Designing a minibinder against an ester cyclase

The target is an ester cyclase, or possibly one domain of it. The site is built mainly from two helical stretches, along with a short piece of strand and neighbouring loops, and it mixes hydrophobic and polar side chains.

Target sequence: MSSDAIKAVVRRFNEEVIAKGDRASFDALIHPDFVNRSAPAGAPDGPESLWNTFEHVLRPALGELRVTIHDQVAEGDKVTTRKTVSGTHVGTLLGMEATWRAVAIDVIDIVRVVDGRYAEHWGLNTLAAVLAQLKN

Starting sequence of the 89-residue minibinder: SLTVYDVQAAFEFLPFELMSIEERLVVLRALSNLLENVDFSNSPEVLEEAKVQLEKIFEIADEDIEAGEVSEEFEEVVEELKEWVEENQ

Structure prediction before any mutation:
């Protein structure tokens, strides 16, 4: 696939799966052998773990959940994305009860795309700092 | 409501060893609240994983306490989490 094509896969995942919670898009865009390399050792790291994080952790906690993509770079079969995941803190987020404040989590991740589907993921984000700021 | 997925996500997104002392206190408070409010009855594997992850956190937190750079609240929350682990053996 071209660099533009694999970037489009990642944009589609962020909009349709992460922001909108569309399960059919998730099923179409996830490789059955997908591995989240950012999961802790010994923890679930497959497709359903990724879905459960978005559907059962992020979406209940963040009202009007959005993803804004700022930049993408592709080389080979990998896409690096610089993005912000944002919304209103309306539910408990990783143990912190709703503050009703605006939340903006900056993310840099790398996705390896195989046959138009997510196959591997590595990520870093600012969630810990965001939680510290919400406490203040 | 809170579920075992929130526990798993906390350990993925809040890597204690990489955080400042101030951030660590926020995480300790968040974990204390989270673990007190999640039902592990149908997910014993997540309960066991949480205990393993907490023991790693305690190693780091005990070093922070010994160094003297933490608040009284930091020590209190660490003790609360240690009690939680004891209660869930």
């Amino acid at each position: 696939m071209s660099s533009d094509a694999i970037k489009a896969v990642v944009r589609r995942f962020n909009e349709e799966v992460i922001a909108k919670g569309d399960r059919a898009s998730f099923d179409a865009l996830i490789h059955p052998d997908f591995v989240n390399r950012s999961a802790p050792a010994g923890a679930p790291d497959g497709p359903e773990s990724l879905w459960n994080t978005f559907e059962h952790v992020l979406r209940p906690a963040l009202g009007e959940l959005r993803v804004t993509i700022h930049d993408q770079v592709a080389e080979g079969d990998k896409v690096t994305t610089r993005k912000t995941v944002s919304g209103t803190h309306v539910g408990t987020l990783l143990g912190m009860e709703a503050t009703w404040r605006a939340v903006a989590i900056d993310v840099i991740d790398i996705v390896r795309v195989v046959d138009g589907r997510y196959a591997e993921h590595w990520g870093l984000n600012t969630l810990a700092a965001v939680l510290a700021q919400l406490k203040n | 409501s809170l579920t075992v997925y929130d526990v798993q996500a906390a350990f993925e997104f809040l890597p204690f060893e990489l955080m400042s002392i101030e951030e660590r206190l926020v995480v300790l408070r968040a974990l204390s609240n989270l673990l007190e409010n999640v039902d592990f009855s149908n997910s014993p594997e997540v309960l066991e994983e949480a205990k393993v992850q907490l023991e790693k956190i305690f190693e780091i937190a005990d070093e922070d306490i010994e160094a003297g750079e933490v608040s009284e609240e930091f020590e209190e929350v660490v003790e609360e989490l240690k009690e939680w682990v004891e209660e869930n053996q």

Every structure and outcome here is a prediction from a structural model, plausible but unverified by experiment. Each mutant is compared with the parent, meaning the best design up to that point.

1. The E23L change is predicted to hurt binding badly. In the parent, E23 sits on the binder's second helix and only grazes target A128, A129 and A132. With leucine, the model finds no convincing way to dock the binder. Leucine might seem a natural match for alanines, and these light contacts do not explain the loss.

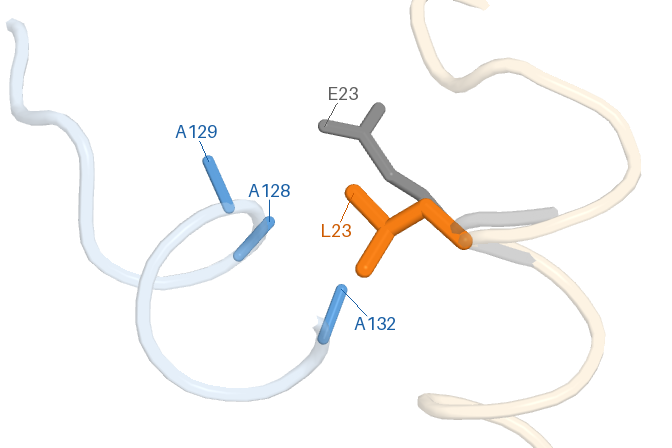
E23L is overlaid on the parent's pose, with the old side chain in gray, the new one in orange and target A128, A129 and A132 in blue. The close-ups each come from a single predicted structure, whose polar contacts are dashed; a bond that most other predictions lack is treated as absent in the text.

2. E12P is likely a major setback. E12, on the binder's first helix, hydrogen-bonds to target N36 and rests against S38 and A39, while the mutant has no reliable bound position. Proline removes the polar side chain and also the backbone NH, so it may distort the helix.

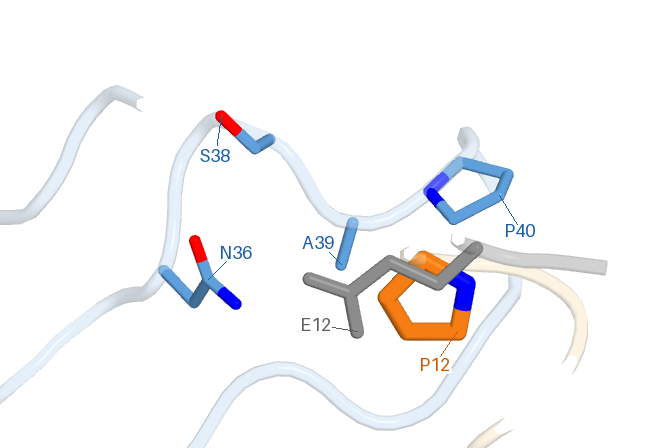
E12P is shown with target N36, S38, A39 and P40.

3. With Y5N, the binder likely ranks far below the parent. The tyrosine on its first helix lies against target N52 and H56, and with asparagine the complex becomes uncertain. A short amide probably cannot replace the broad face of an aromatic ring.

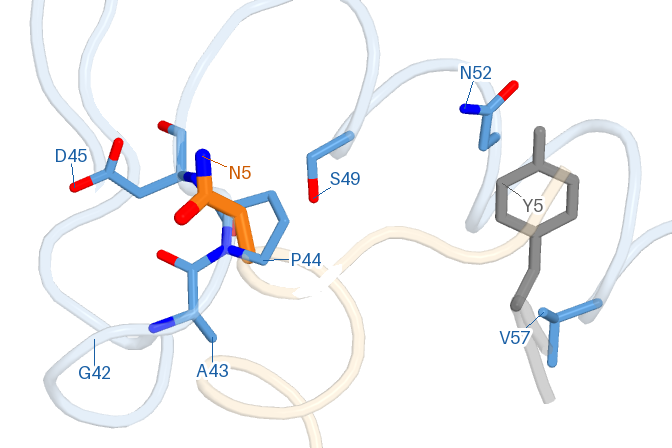
Y5N is overlaid on the parent's pose, with target residues including P44, S49, N52 and V57.

4. Predicted binding after E23M is much worse than the parent's. Glutamate's faint contacts with target A128, A129 and A132 again give way to an unsettled complex. Two hydrophobic replacements now fare alike, suggesting that charge or polarity matters here for a reason the contacts do not reveal.

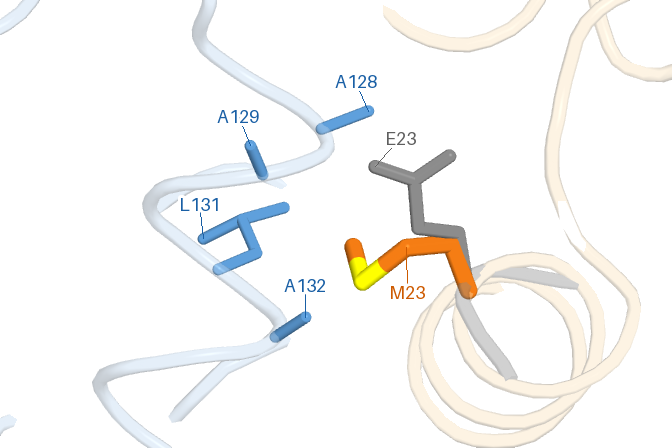
E23M is placed on the parent's pose beside target A128, A129, L131 and A132.

5. The E49K change is expected to weaken binding sharply. E49, on the binder's third helix, leans on A43 in a target loop, and the lysine mutant cannot be placed with confidence. The charge reversal may be responsible, though a contact with uncharged alanine does not show why.

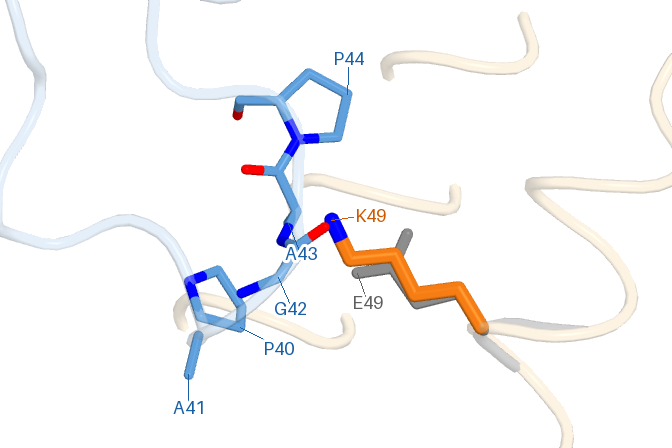
E49K is overlaid on the parent's pose with target residues P40 through P44.

6. D6F is likely a large step backward. D6, on the binder's first helix, only brushes target H56, V57, T92 and L94. Phenylalanine could in principle suit these partly hydrophobic neighbours, yet no dependable complex emerges. The ring may be too bulky, or the acid may matter in a way the contacts miss.

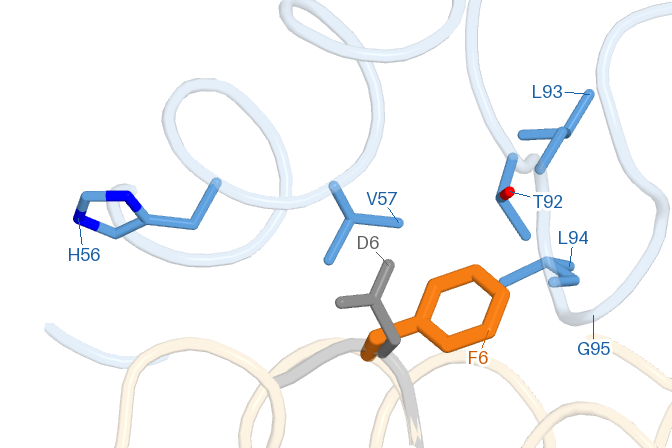
D6F is placed on the parent's pose with target H56, V57 and T92 through G95.

7. With L14A, the binder likely ranks alongside the parent. L14, in a binder loop, nestles against target L94, L127, A128 and L131, whereas alanine makes no consistent contact. Losing this hydrophobic packing costs surprisingly little, perhaps because the rest of the interface holds the binder in place. The parent keeps L14.

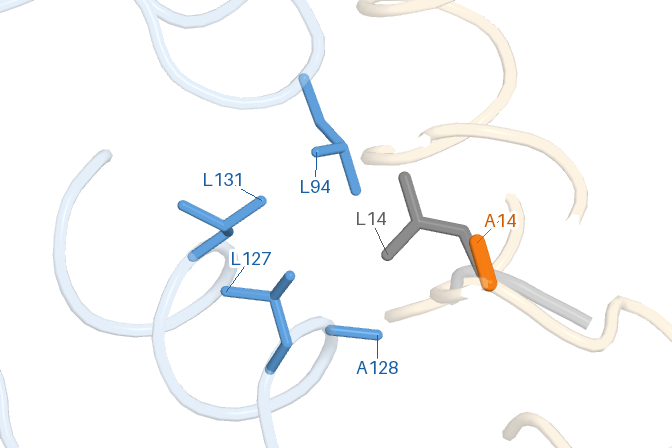
L14A is shown with target L94, L127, A128 and L131.

8. Modelled binding after Y5T is far worse than the parent's. The ring that meets target N52 and H56 is gone, and the binder has no clear placement. Threonine and asparagine are both small and polar, which supports the idea that this position needs tyrosine's larger surface.

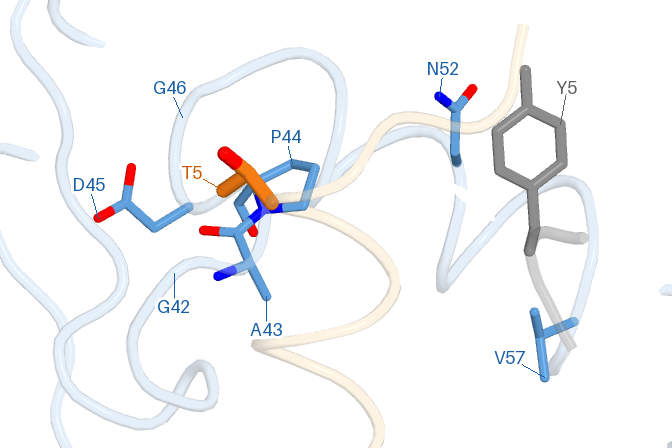
Y5T is overlaid on the parent's pose with target G42 through G46, N52 and V57.

9. The R29E change is predicted to help binding. R29, on the binder's second helix, just reaches target K135, putting two positive charges near each other. Glutamate forms a salt bridge with that lysine, probably turning repulsion into attraction. Binder E23 also settles against target A128. R29E is carried forward.

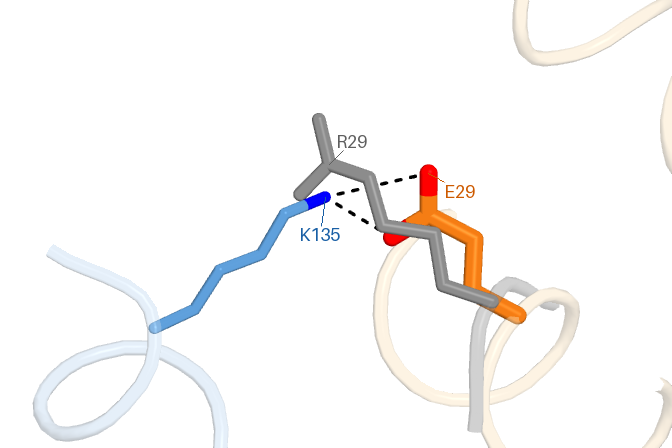
R29E is shown with target K135.

10. F13L is likely an improvement. At the end of the binder's first helix, F13 presses against target T53, L94 and L127. Leucine keeps T53 and L127, trades L94 for L58, and makes a backbone hydrogen bond to target N125. Elsewhere, binder E12 gains a hydrogen bond to target T53, and binder K56 gains one to the backbone of target A41. Packing is lost between binder E12 and target S38, and between binder E23 and target A129. The smaller hydrophobic side chain may let the binder seat more comfortably. F13L joins the parent.

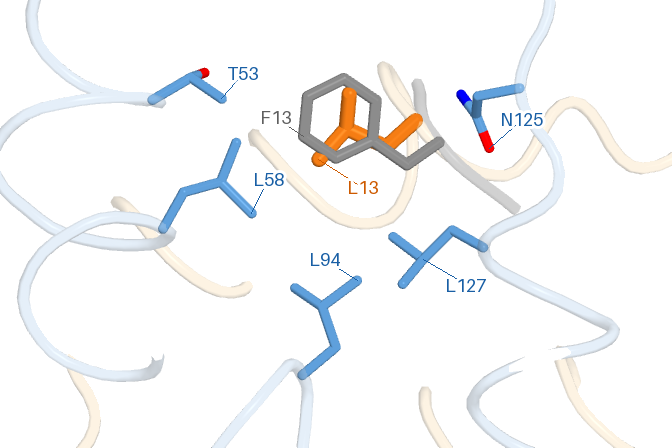
F13L is shown with target T53, L58, L94, N125 and L127.

11. With A10D, the binder likely falls far below the parent. A10, on its first helix, lightly touches target L94, and aspartate leaves the docking unresolved. A charge beside this leucine may be costly to shield from water, and aspartate is also a poorer helix former than alanine.

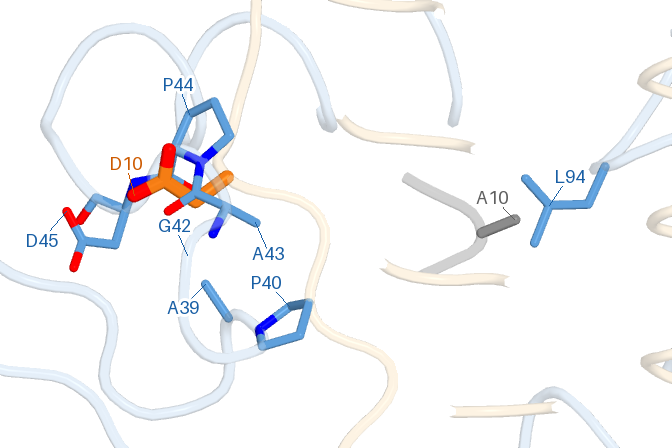
A10D is placed on the parent's pose, with target residues including A39, P40, P44 and L94.

12. Expected binding after V26S is worse than the parent's. V26, on the binder's second helix, contacts target L131 and A132, while serine keeps only A132. A small hydroxyl-bearing side chain is probably a poorer partner for this nonpolar face of the target helix.

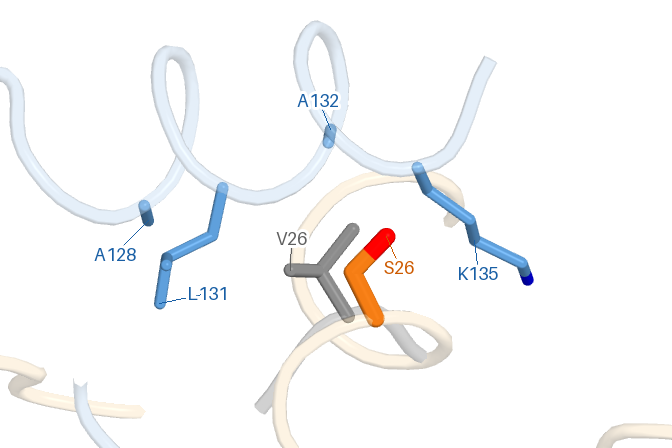
V26S is shown with target A128, L131, A132 and K135.

13. The E12K change is predicted to damage binding severely. In this parent, binder E12 hydrogen-bonds to target N36 and T53, and with lysine no trustworthy arrangement appears. A longer, positively charged side chain may fit poorly in the space glutamate occupies.

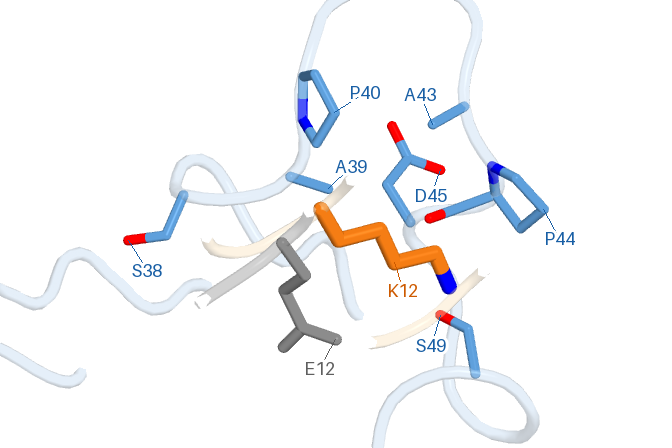
E12K is overlaid on the parent's pose, with target residues including S38, A39, P40 and S49.

14. A10L is likely a wash. Leucine skims target L94 just as alanine does, and binder E12 picks up some packing against target T53. Since a larger side chain fits, the trouble with aspartate is probably its chemistry more than its size. A10 stays.

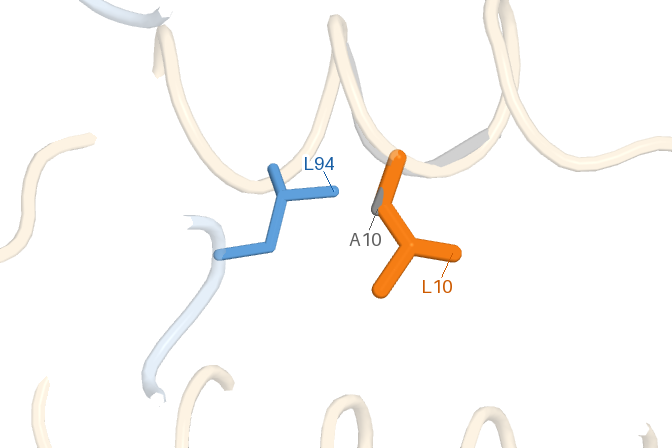
A10L is shown with target L94.

15. With E12T, the binder likely ranks level with the parent. Threonine gives up the hydrogen bonds to target N36 and T53 and rests against A39 instead. Those bonds therefore look dispensable in this parent, suggesting that proline and lysine bring problems of their own. E12 is retained.

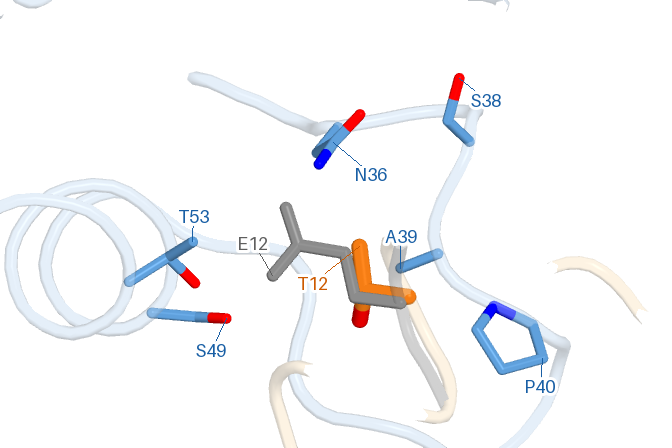
E12T is shown with target N36, S38, A39, P40, S49 and T53.

16. Computed binding after A30V is better than the parent's. A30, on the binder's second helix, has a glancing contact with target L94, and valine lightly reaches both L94 and L131. Meanwhile, binder L2, L14 and L34 lose their packing against target T92, L94 and G95, respectively. Valine may fill a little hydrophobic space between the two target leucines, though the contacts do not clearly account for the gain. A30V is carried forward.

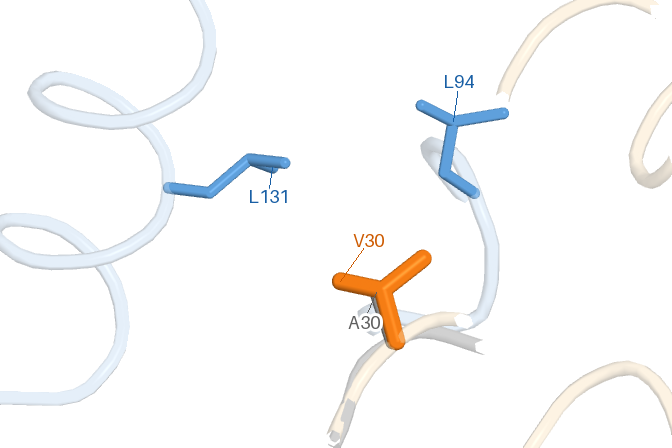
A30V is shown with target L94 and L131.

17. The L18N change is predicted to be neutral for binding. L18, in a binder loop, scarcely reaches target L124, and asparagine has no lasting contact. The position appears peripheral, with little to lose by turning polar. The parent keeps L18.

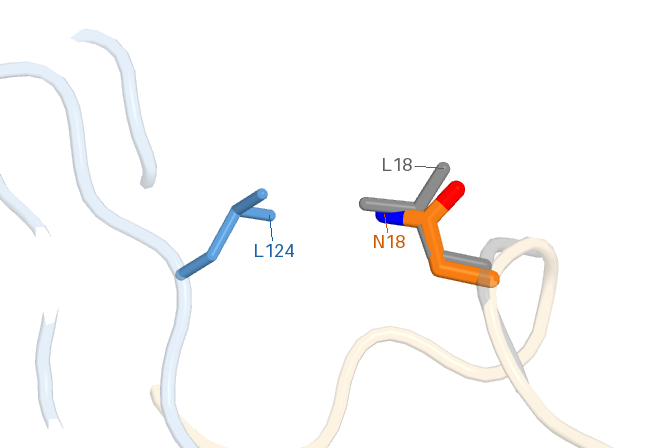
L18N is shown with target L124.

The best design overall is F13L+R29E+A30V. It is predicted to bind far better than the starting design, and its interface is modelled with confidence.

Final sequence: SLTVYDVQAAFELLPFELMSIEERLVVLEVLSNLLENVDFSNSPEVLEEAKVQLEKIFEIADEDIEAGEVSEEFEEVVEELKEWVEENQ

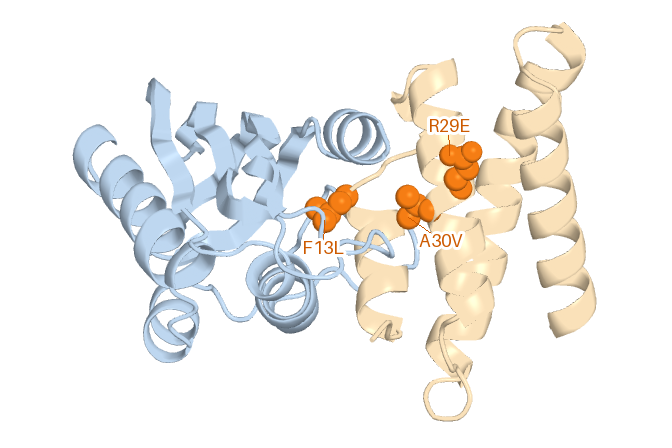
The whole final complex is shown with the target in pale blue, the binder in pale orange and the side chains changed by F13L+R29E+A30V as orange spheres.

What does this target want from a binder? Along the binder's first helix, the predictions favor a broad side chain such as Y5 against target N52 and H56, and leucine over phenylalanine at position 13, facing target T53, L58 and L127. Along the second helix, they favor valines at positions 26 and 30, near target A132, L131 and L94, and an acid at position 29 to pair with target K135. They also favor keeping binder D6, E23 and E49, despite their modest contacts.

The binder has some room for variation, since A10L, E12T, L14A and L18N each make little predicted difference. The predictions argue against small polar residues at binder positions 5 and 26, phenylalanine at 6, aspartate at 10, proline or lysine at 12, leucine or methionine at 23, and lysine at 49.